Mutations in a minibinder against a Hyphomicrobiaceae protein-tyrosine-phosphatase

Target sequence: MTARLKTVLVLCTGNSARSIMAEALINSLGAGQWRAVSAGSKPTGRVNPFALAALKAAGIPPPEMPRSKSWNEFATTGAPPIDLVLTVCDSAANETCPRFHGPARVVHLPFPDPAAVEGSDTIILDAFQTVLADMQRMLPSLLMRQADCPTPR

Starting binder sequence: SEVERRFRRIFRRYDRAELLIFVRILRENDAEARRLFLRIFRRRGFSDAEAEEAYRLLRRALREIFGEDFQ

Backbone model:
């Protein structure tokens, strides 16, 4: 029997920037216990090219088919079970999400919105890189703790 | 060279939309753009001297692709 990876669903409102970068980062962590997918409550329909550029600049592969998608796709009959829901923006944490399959335990770890940064493309790309660097520092230990959370007797 | 081989491996991963972002960045403020790209190359494991060469290769490659639109 093949060991099953736990699935983390990364949520942000638009599913175009922060949740895309976090999805790619988590999947890049190698032999961890987590597989990441992402979605949004109000998907923009387009993945932000600065998110893809920042991932590639950091040497992190983007998702194979990057897509901005509704969280309702993960609540449909037959959708895969979700072990952890990770909200990465404050607006997503405050929204009522659909009932997902599986344990779907909710954890919130917000990051600033790099897509809201105004200025030149230099300033915007630097903002995306800064948020990605923050994710690289914080997400591995959070996911390790969630995988190692003891089960009560 | 070894720097050029490493640069080409990194560079080919960017699609046209991302390269256009880089062109706009270089047009906005040359000194700030240079600092940004040197930081990118150093994060990818280039030494300071290697990052300077990779930056020159980046500018050359973008000029070859975008020609008239690249100042």
């Amino acid at each position: 029997m093949t060991a099953r990876l736990k699935t983390v669903l990364v949520l942000c409102t638009g599913n175009s920037a922060r949740s895309i970068m976090a999805e790619a980062l988590i999947n890049s962590l190698g032999a961890g216990q987590w597989r990441a997918v992402s979605a949004g409550s109000k998907p923009t329909g387009r993945v932000n090219p600065f998110a893809l550029a920042a991932l590639k600049a950091a040497g992190i592969p983007p998702p194979e088919m990057p897509r901005s998608k509704s969280w309702n796709e993960f609540a449909t009959t037959g959708a895969p079970p979700i072990d952890l829901v990770l909200t990465v923006c404050d607006s997503a944490a405050n929204e009522t999400c659909p009932r997902f399959h599986g344990p779907a335990r909710v954890v919130h770890l917000p990051f600033p919105d790099p897509a809201a940064v105004e200025g030149s493309d230099t300033i915007i790309l630097d903002a995306f890189q800064t948020v990605l660097a923050d994710m690289q520092r914080m997400l591995p230990s959070l996911l390790m703790r969630q995988a190692d959370c003891p089960t009560p007797r | 060279s070894e720097v050029e081989r490493r640069f080409r491996r990194i560079f080919r991963r960017y699609d046209r939309a991302e390269l256009l972002i880089f062109v706009r960045i270089l047009r906005e403020n040359d000194a700030e753009a240079r600092r940004l790209f040197l930081r990118i190359f150093r994060r990818r494991g280039f030494s300071d001297a290697e990052a300077e060469e990779a930056y020159r290769l980046l500018r050359r490659a973008l000029r070859e692709i975008f020609g008239e639109d690249f100042q």

The site on the phosphatase comprised two largely helical stretches, R46 to G59 and S120 to Q129. These presented nonpolar side chains (P49, F50, A53, A57, L125) alongside basic R46 and K56 and acidic D121 and D126. The starting binder faced them mainly with its second and third helices. All structures and binding changes described here are computational predictions, not experimental observations. Each variant was compared with the current lead, initially the starting binder.

Variant 1. The D15→N/R39→P variant was predicted to perform far worse than the current lead. No reliable bound structure emerged. Binder D15 had only grazed target K56, whereas R39 had formed a salt bridge with target D126. Proline cannot make that bridge and may have distorted helix 3, although neither mutation was tested alone.

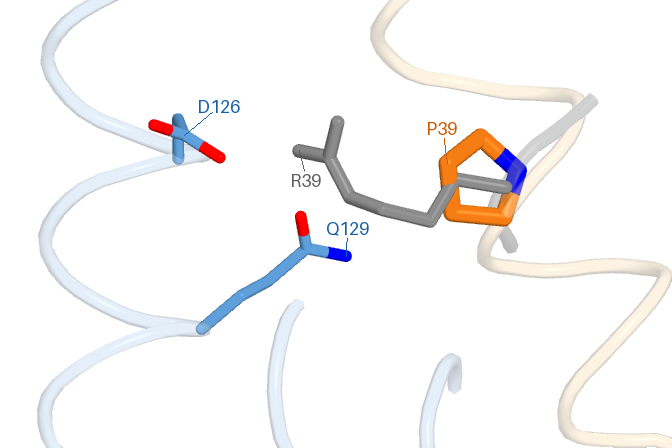
R39→P overlaid on the earlier pose near target D126 and Q129, with the old side chain gray, the new one orange and target residues blue. Throughout, dashed lines are the polar contacts of just the one model drawn; only those that persist from model to model count as bonds in the text.

Variant 2. With the current lead as the baseline, E28→H lowered predicted affinity. The glutamate, in helix 2, had hydrogen-bonded to T122 and to the backbone of D121 and T122 on the target. Histidine kept only the packing against S120. Those bonds apparently mattered more than relieving the repulsion from D121, and new packing by binder R24 and L36 did not compensate.

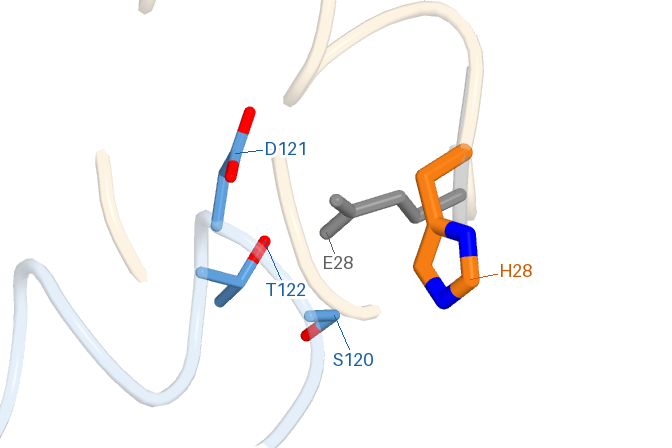
E28→H beside target S120, D121 and T122.

Variant 3. The modelled complex bearing E28→F/R44→K was much looser than that of the current lead. Its binding mode was unresolved. Phenylalanine cannot reproduce the glutamate's hydrogen bonds, and lysine altered a helix 3 residue that had bonded to the target's K56 backbone. Either could have contributed.

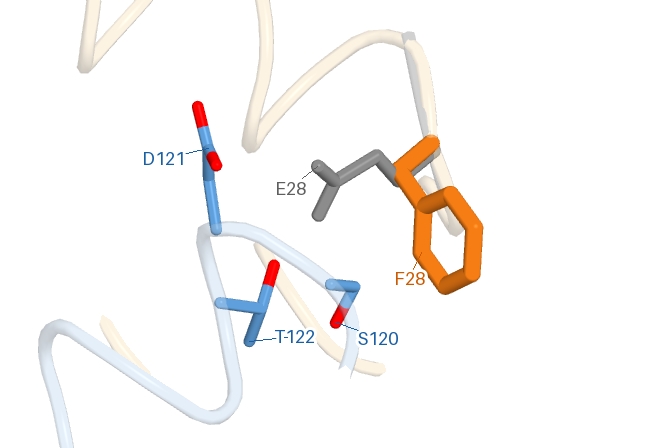
E28→F overlaid on the earlier pose near target S120, D121 and T122.

Variant 4. When R24→E/R43→K was introduced, the predicted complex was far weaker. The binder could not be placed with confidence. Its R24 had formed a salt bridge with target D121, while R43 had merely brushed target Q129. Setting one acid against another seemed the likelier cause, though it was not isolated.

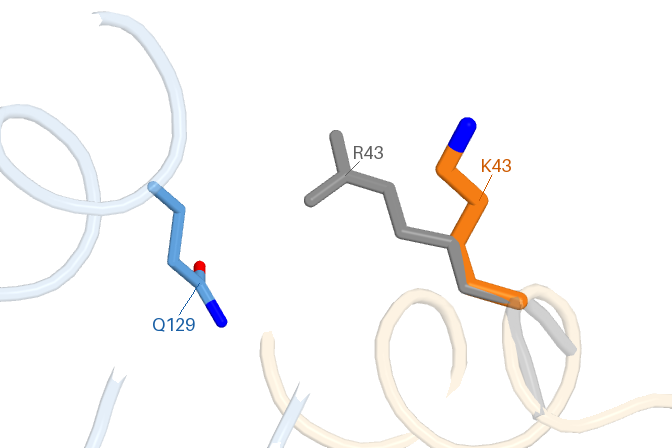
R43→K overlaid on the earlier pose near target Q129.

Variant 5. Against the target, R13→E/I25→M was predicted to perform far better, and it became the current lead. Binder E13 kept the backbone hydrogen bond to target K56, and M25 packed on target D121, T122 and L125 as isoleucine had. Binder L36 gained contact with T122, while E28 lost its bonds to that residue. An acid may suit the surroundings of K56, and flexible methionine may fit more easily, but the contacts did not explain so large a gain or apportion it.

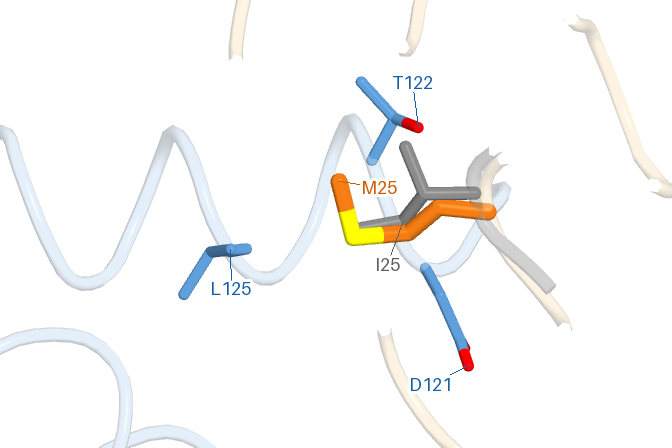
I25→M against target D121, T122 and L125.

Variant 6. Relative to the current lead, E18→Y sharply lowered computed affinity. No dependable pose was found. The glutamate, in helix 2, had packed on target L52, A53 and K56 and formed a salt bridge with the lysine. A bulky, neutral ring removed that charge pairing and probably crowded the target helix.

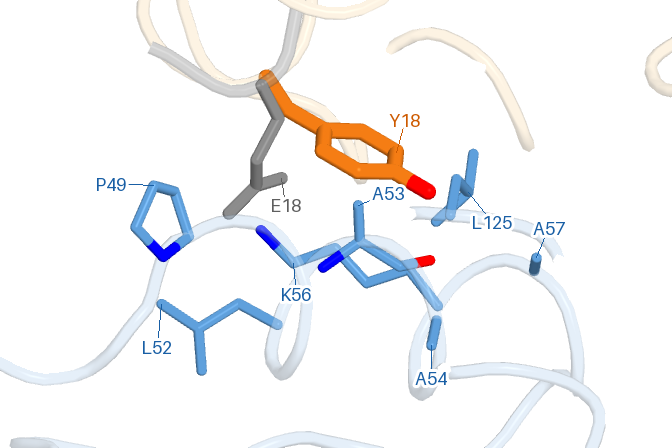
E18→Y overlaid on the earlier pose near target A53, K56 and their neighbours.

Variant 7. The complex bearing Y14→Q/R44→E was predicted to be much looser. The binder's loop tyrosine had packed on target A53 and K56 and bonded to the A57 backbone; glutamine scarcely reached K56. Binder E44 touched target A58 but lacked the arginine's bond to the K56 backbone. E13 and E18 also lost their polar contacts with K56, and other binder residues moved against it, suggesting a rearranged interface.

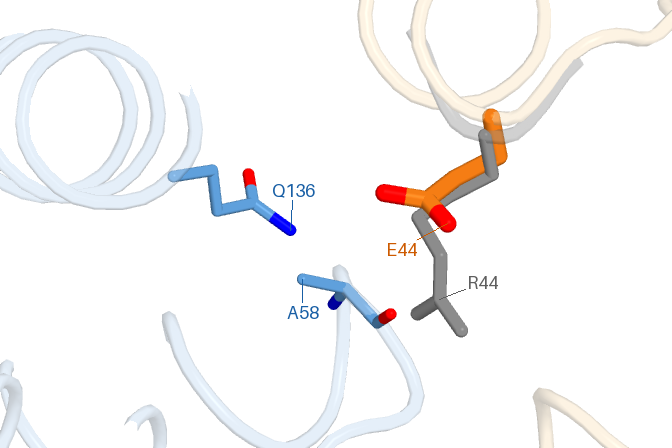
R44→E near target A58 and Q136, with the old binder overlaid on the new pose.

Variant 8. With I21→V, the modelled complex was far weaker. Its geometry was uncertain. The isoleucine, in helix 2, had packed on target P49 and F50. Valine is only one carbon smaller, which suggested that this nonpolar patch needed to be filled closely.

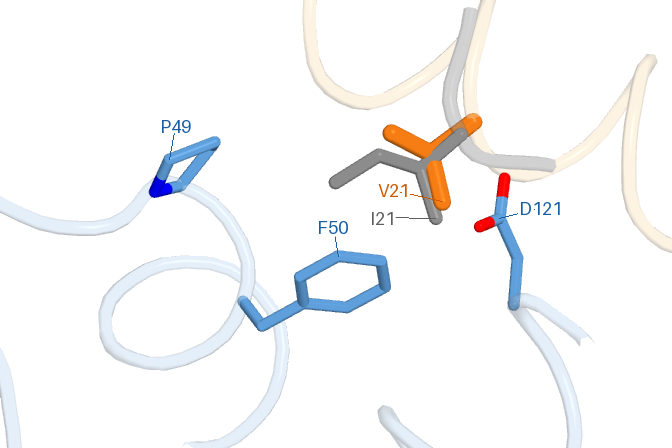
I21→V near target P49, F50 and D121.

Variant 9. The I21→L variant was predicted to perform far worse than the current lead. Leucine kept contact with target F50 but exchanged P49 for D121, and binder E18 lost its packing on target L52 and A53. Since leucine matches isoleucine in size, branching appeared to matter as well as volume.

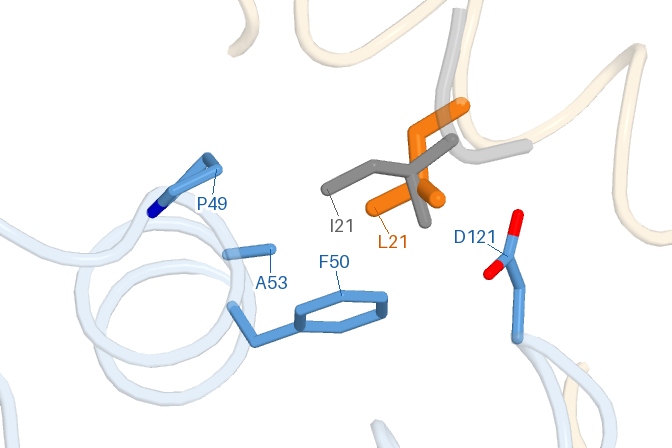
I21→L among target P49, F50, A53 and D121.

Variant 10. Against the same baseline, R63→Y raised predicted affinity and was carried forward. Neither side chain at this helix 4 position made a persistent contact with the target, so the interface offered no explanation. An effect on the binder's own fold was possible.

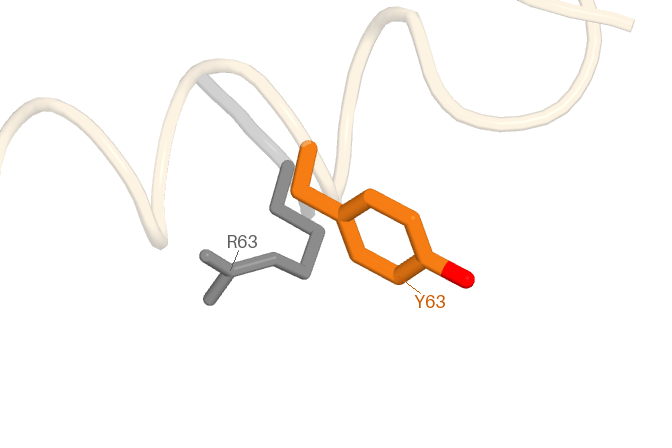
R63→Y, with no target residue close enough to be drawn.

Variant 11. The computed complex bearing F22→M/R44→A was much looser than that of the current lead. No convincing bound arrangement was obtained. Alanine removed the side chain that had reached the target's K56 backbone and G59. Binder F22 had only skimmed target L125 but may have supported the binder's core; the two effects could not be separated.

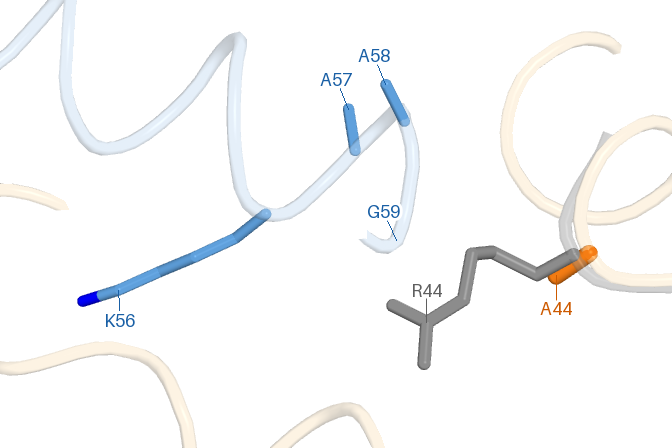
R44→A overlaid on the earlier pose near target K56, A57, A58 and G59.

Variant 12. When I21→E/E28→D was introduced, predicted binding was far weaker. The binder had no well-defined placement. The first mutation put a charge where isoleucine had met nonpolar target P49 and F50, and the second shortened the side chain that had bonded to the target's D121 backbone. Both were plausible liabilities.

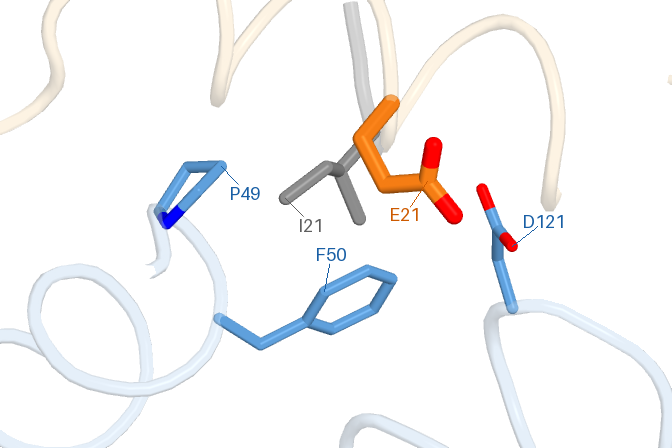
I21→E overlaid on the earlier pose near target P49, F50 and D121.

Variant 13. The R24→K/I40→H variant was expected to bind far worse than the current lead. Its pose could not be established. Lysine kept the charge that had paired with target D121, but not arginine's reach or geometry. Histidine put a polar ring where isoleucine, in helix 3, had packed on target A57. Their individual contributions were unknown.

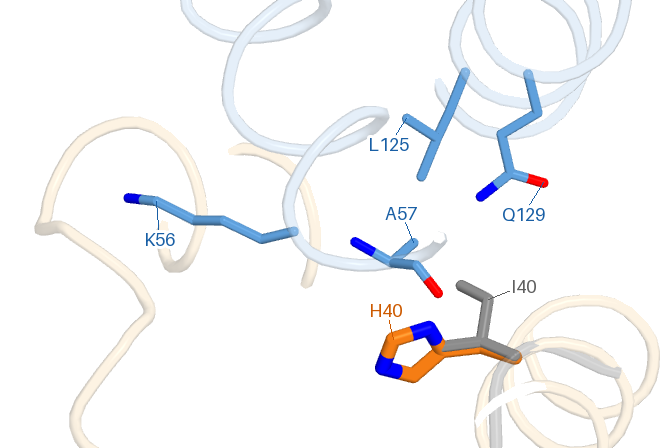
I40→H overlaid on the earlier pose near target K56, A57, L125 and Q129.

Variant 14. Compared with the current lead, E32→N lowered modelled affinity. The glutamate, in helix 3, had hydrogen-bonded to target S120 and packed on T122. Asparagine, probably too short, lost the bond and only grazed T122. Binder L36 also lost contact with T122, and the return of E28's bonds to it did not make up the difference.

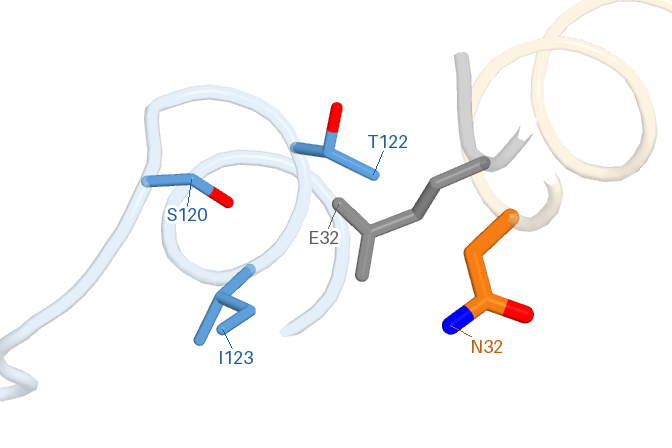
E32→N near target S120, T122 and I123.

Variant 15. The complex bearing A17→E/G67→P was predicted to be tighter, and this variant became the current lead. The alanine, in helix 2, had hardly reached target R46 and P49. Glutamate formed a salt bridge with R46 and packed on P49, although binder E18 lost contact with target L52. The new bridge was a plausible cause, but P67, in a binder loop without steady target contact, may also have contributed.

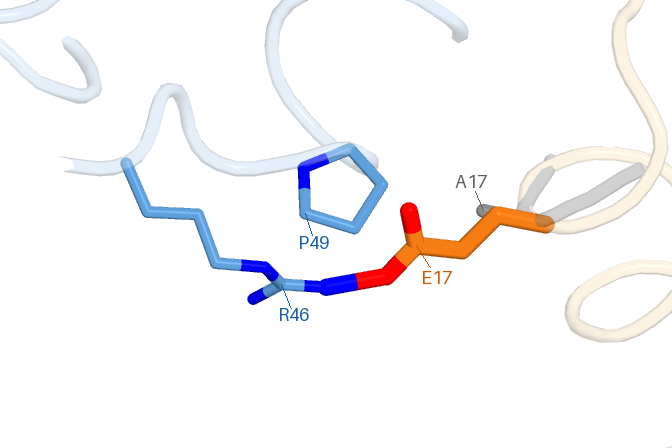
A17→E beside target R46 and P49.

Variant 16. When R44→N was introduced, predicted binding was about the same, and the current lead was retained. Asparagine bonded to the target's A57 backbone, replacing arginine's contacts with the K56 backbone and G59. Binder E28 and I40 gained packing on target D121 and Q129, respectively. A positive charge therefore seemed dispensable here.

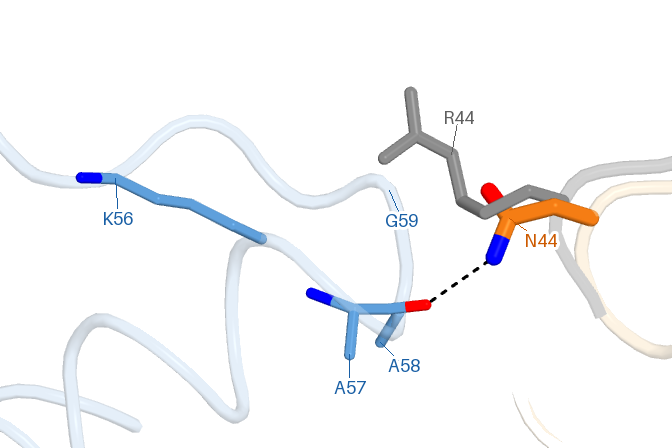
R44→N near target K56, A57, A58 and G59.

Variant 17. The I40→F/R44→K variant was predicted to perform far worse than the current lead. Phenylalanine still packed on target A57, and lysine kept the bond to the K56 backbone while losing G59. Binder E18 and E32 even gained packing. The ring may have been too bulky, but the contacts did not account for so large a decline.

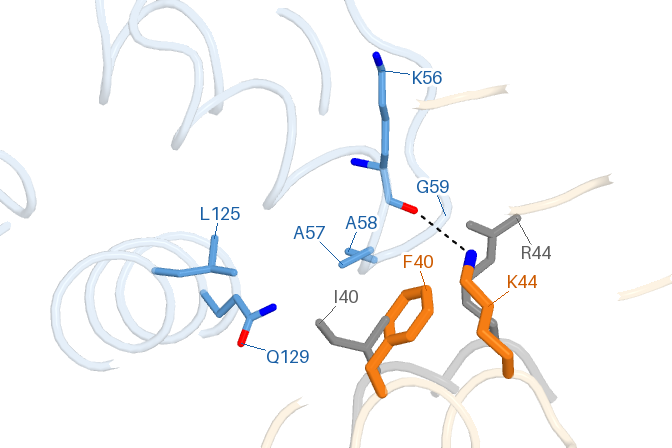
I40→F/R44→K near target K56, A57, A58, G59, L125 and Q129.

The best design was variant 15, carrying R13→E/A17→E/I25→M/R63→Y/G67→P. Its interface was modelled with confidence, and it was predicted to bind far better than the starting binder.

Final binder sequence: SEVERRFRRIFREYDREELLIFVRMLRENDAEARRLFLRIFRRRGFSDAEAEEAYRLLRRALYEIFPEDFQ

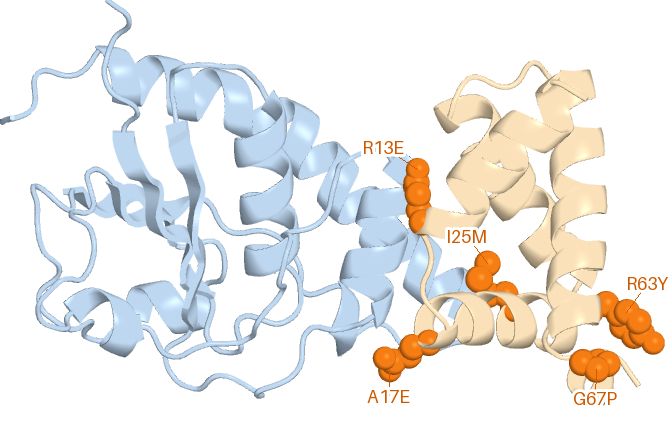
The final complex, with the target pale blue, the binder pale orange and side chains that differ from the start as orange spheres.

Overall, the predictions favored a closely fitted nonpolar centre edged by complementary charges. Isoleucine was preferred at binder position 21, against target P49 and F50. The best design also packed binder M25 and L36 on target T122 and L125, and Y14 and I40 on the helix bearing A53 to A57. Around these, binder E17 and E18 paired with target R46 and K56, and binder R24 and R39 with target D121 and D126; of these four, only E18 was tested alone. Glutamates were favored at binder positions 28 and 32, near target S120 to T122, while position 44 accepted arginine or asparagine bonded to the target backbone.

The predictions argued against even conservative changes at binder position 21, and against tyrosine at 18, histidine at 28 or asparagine at 32. Rings at 40, proline at 39 and replacements of Y14 or R24 were also disfavored, though only in combination with other mutations.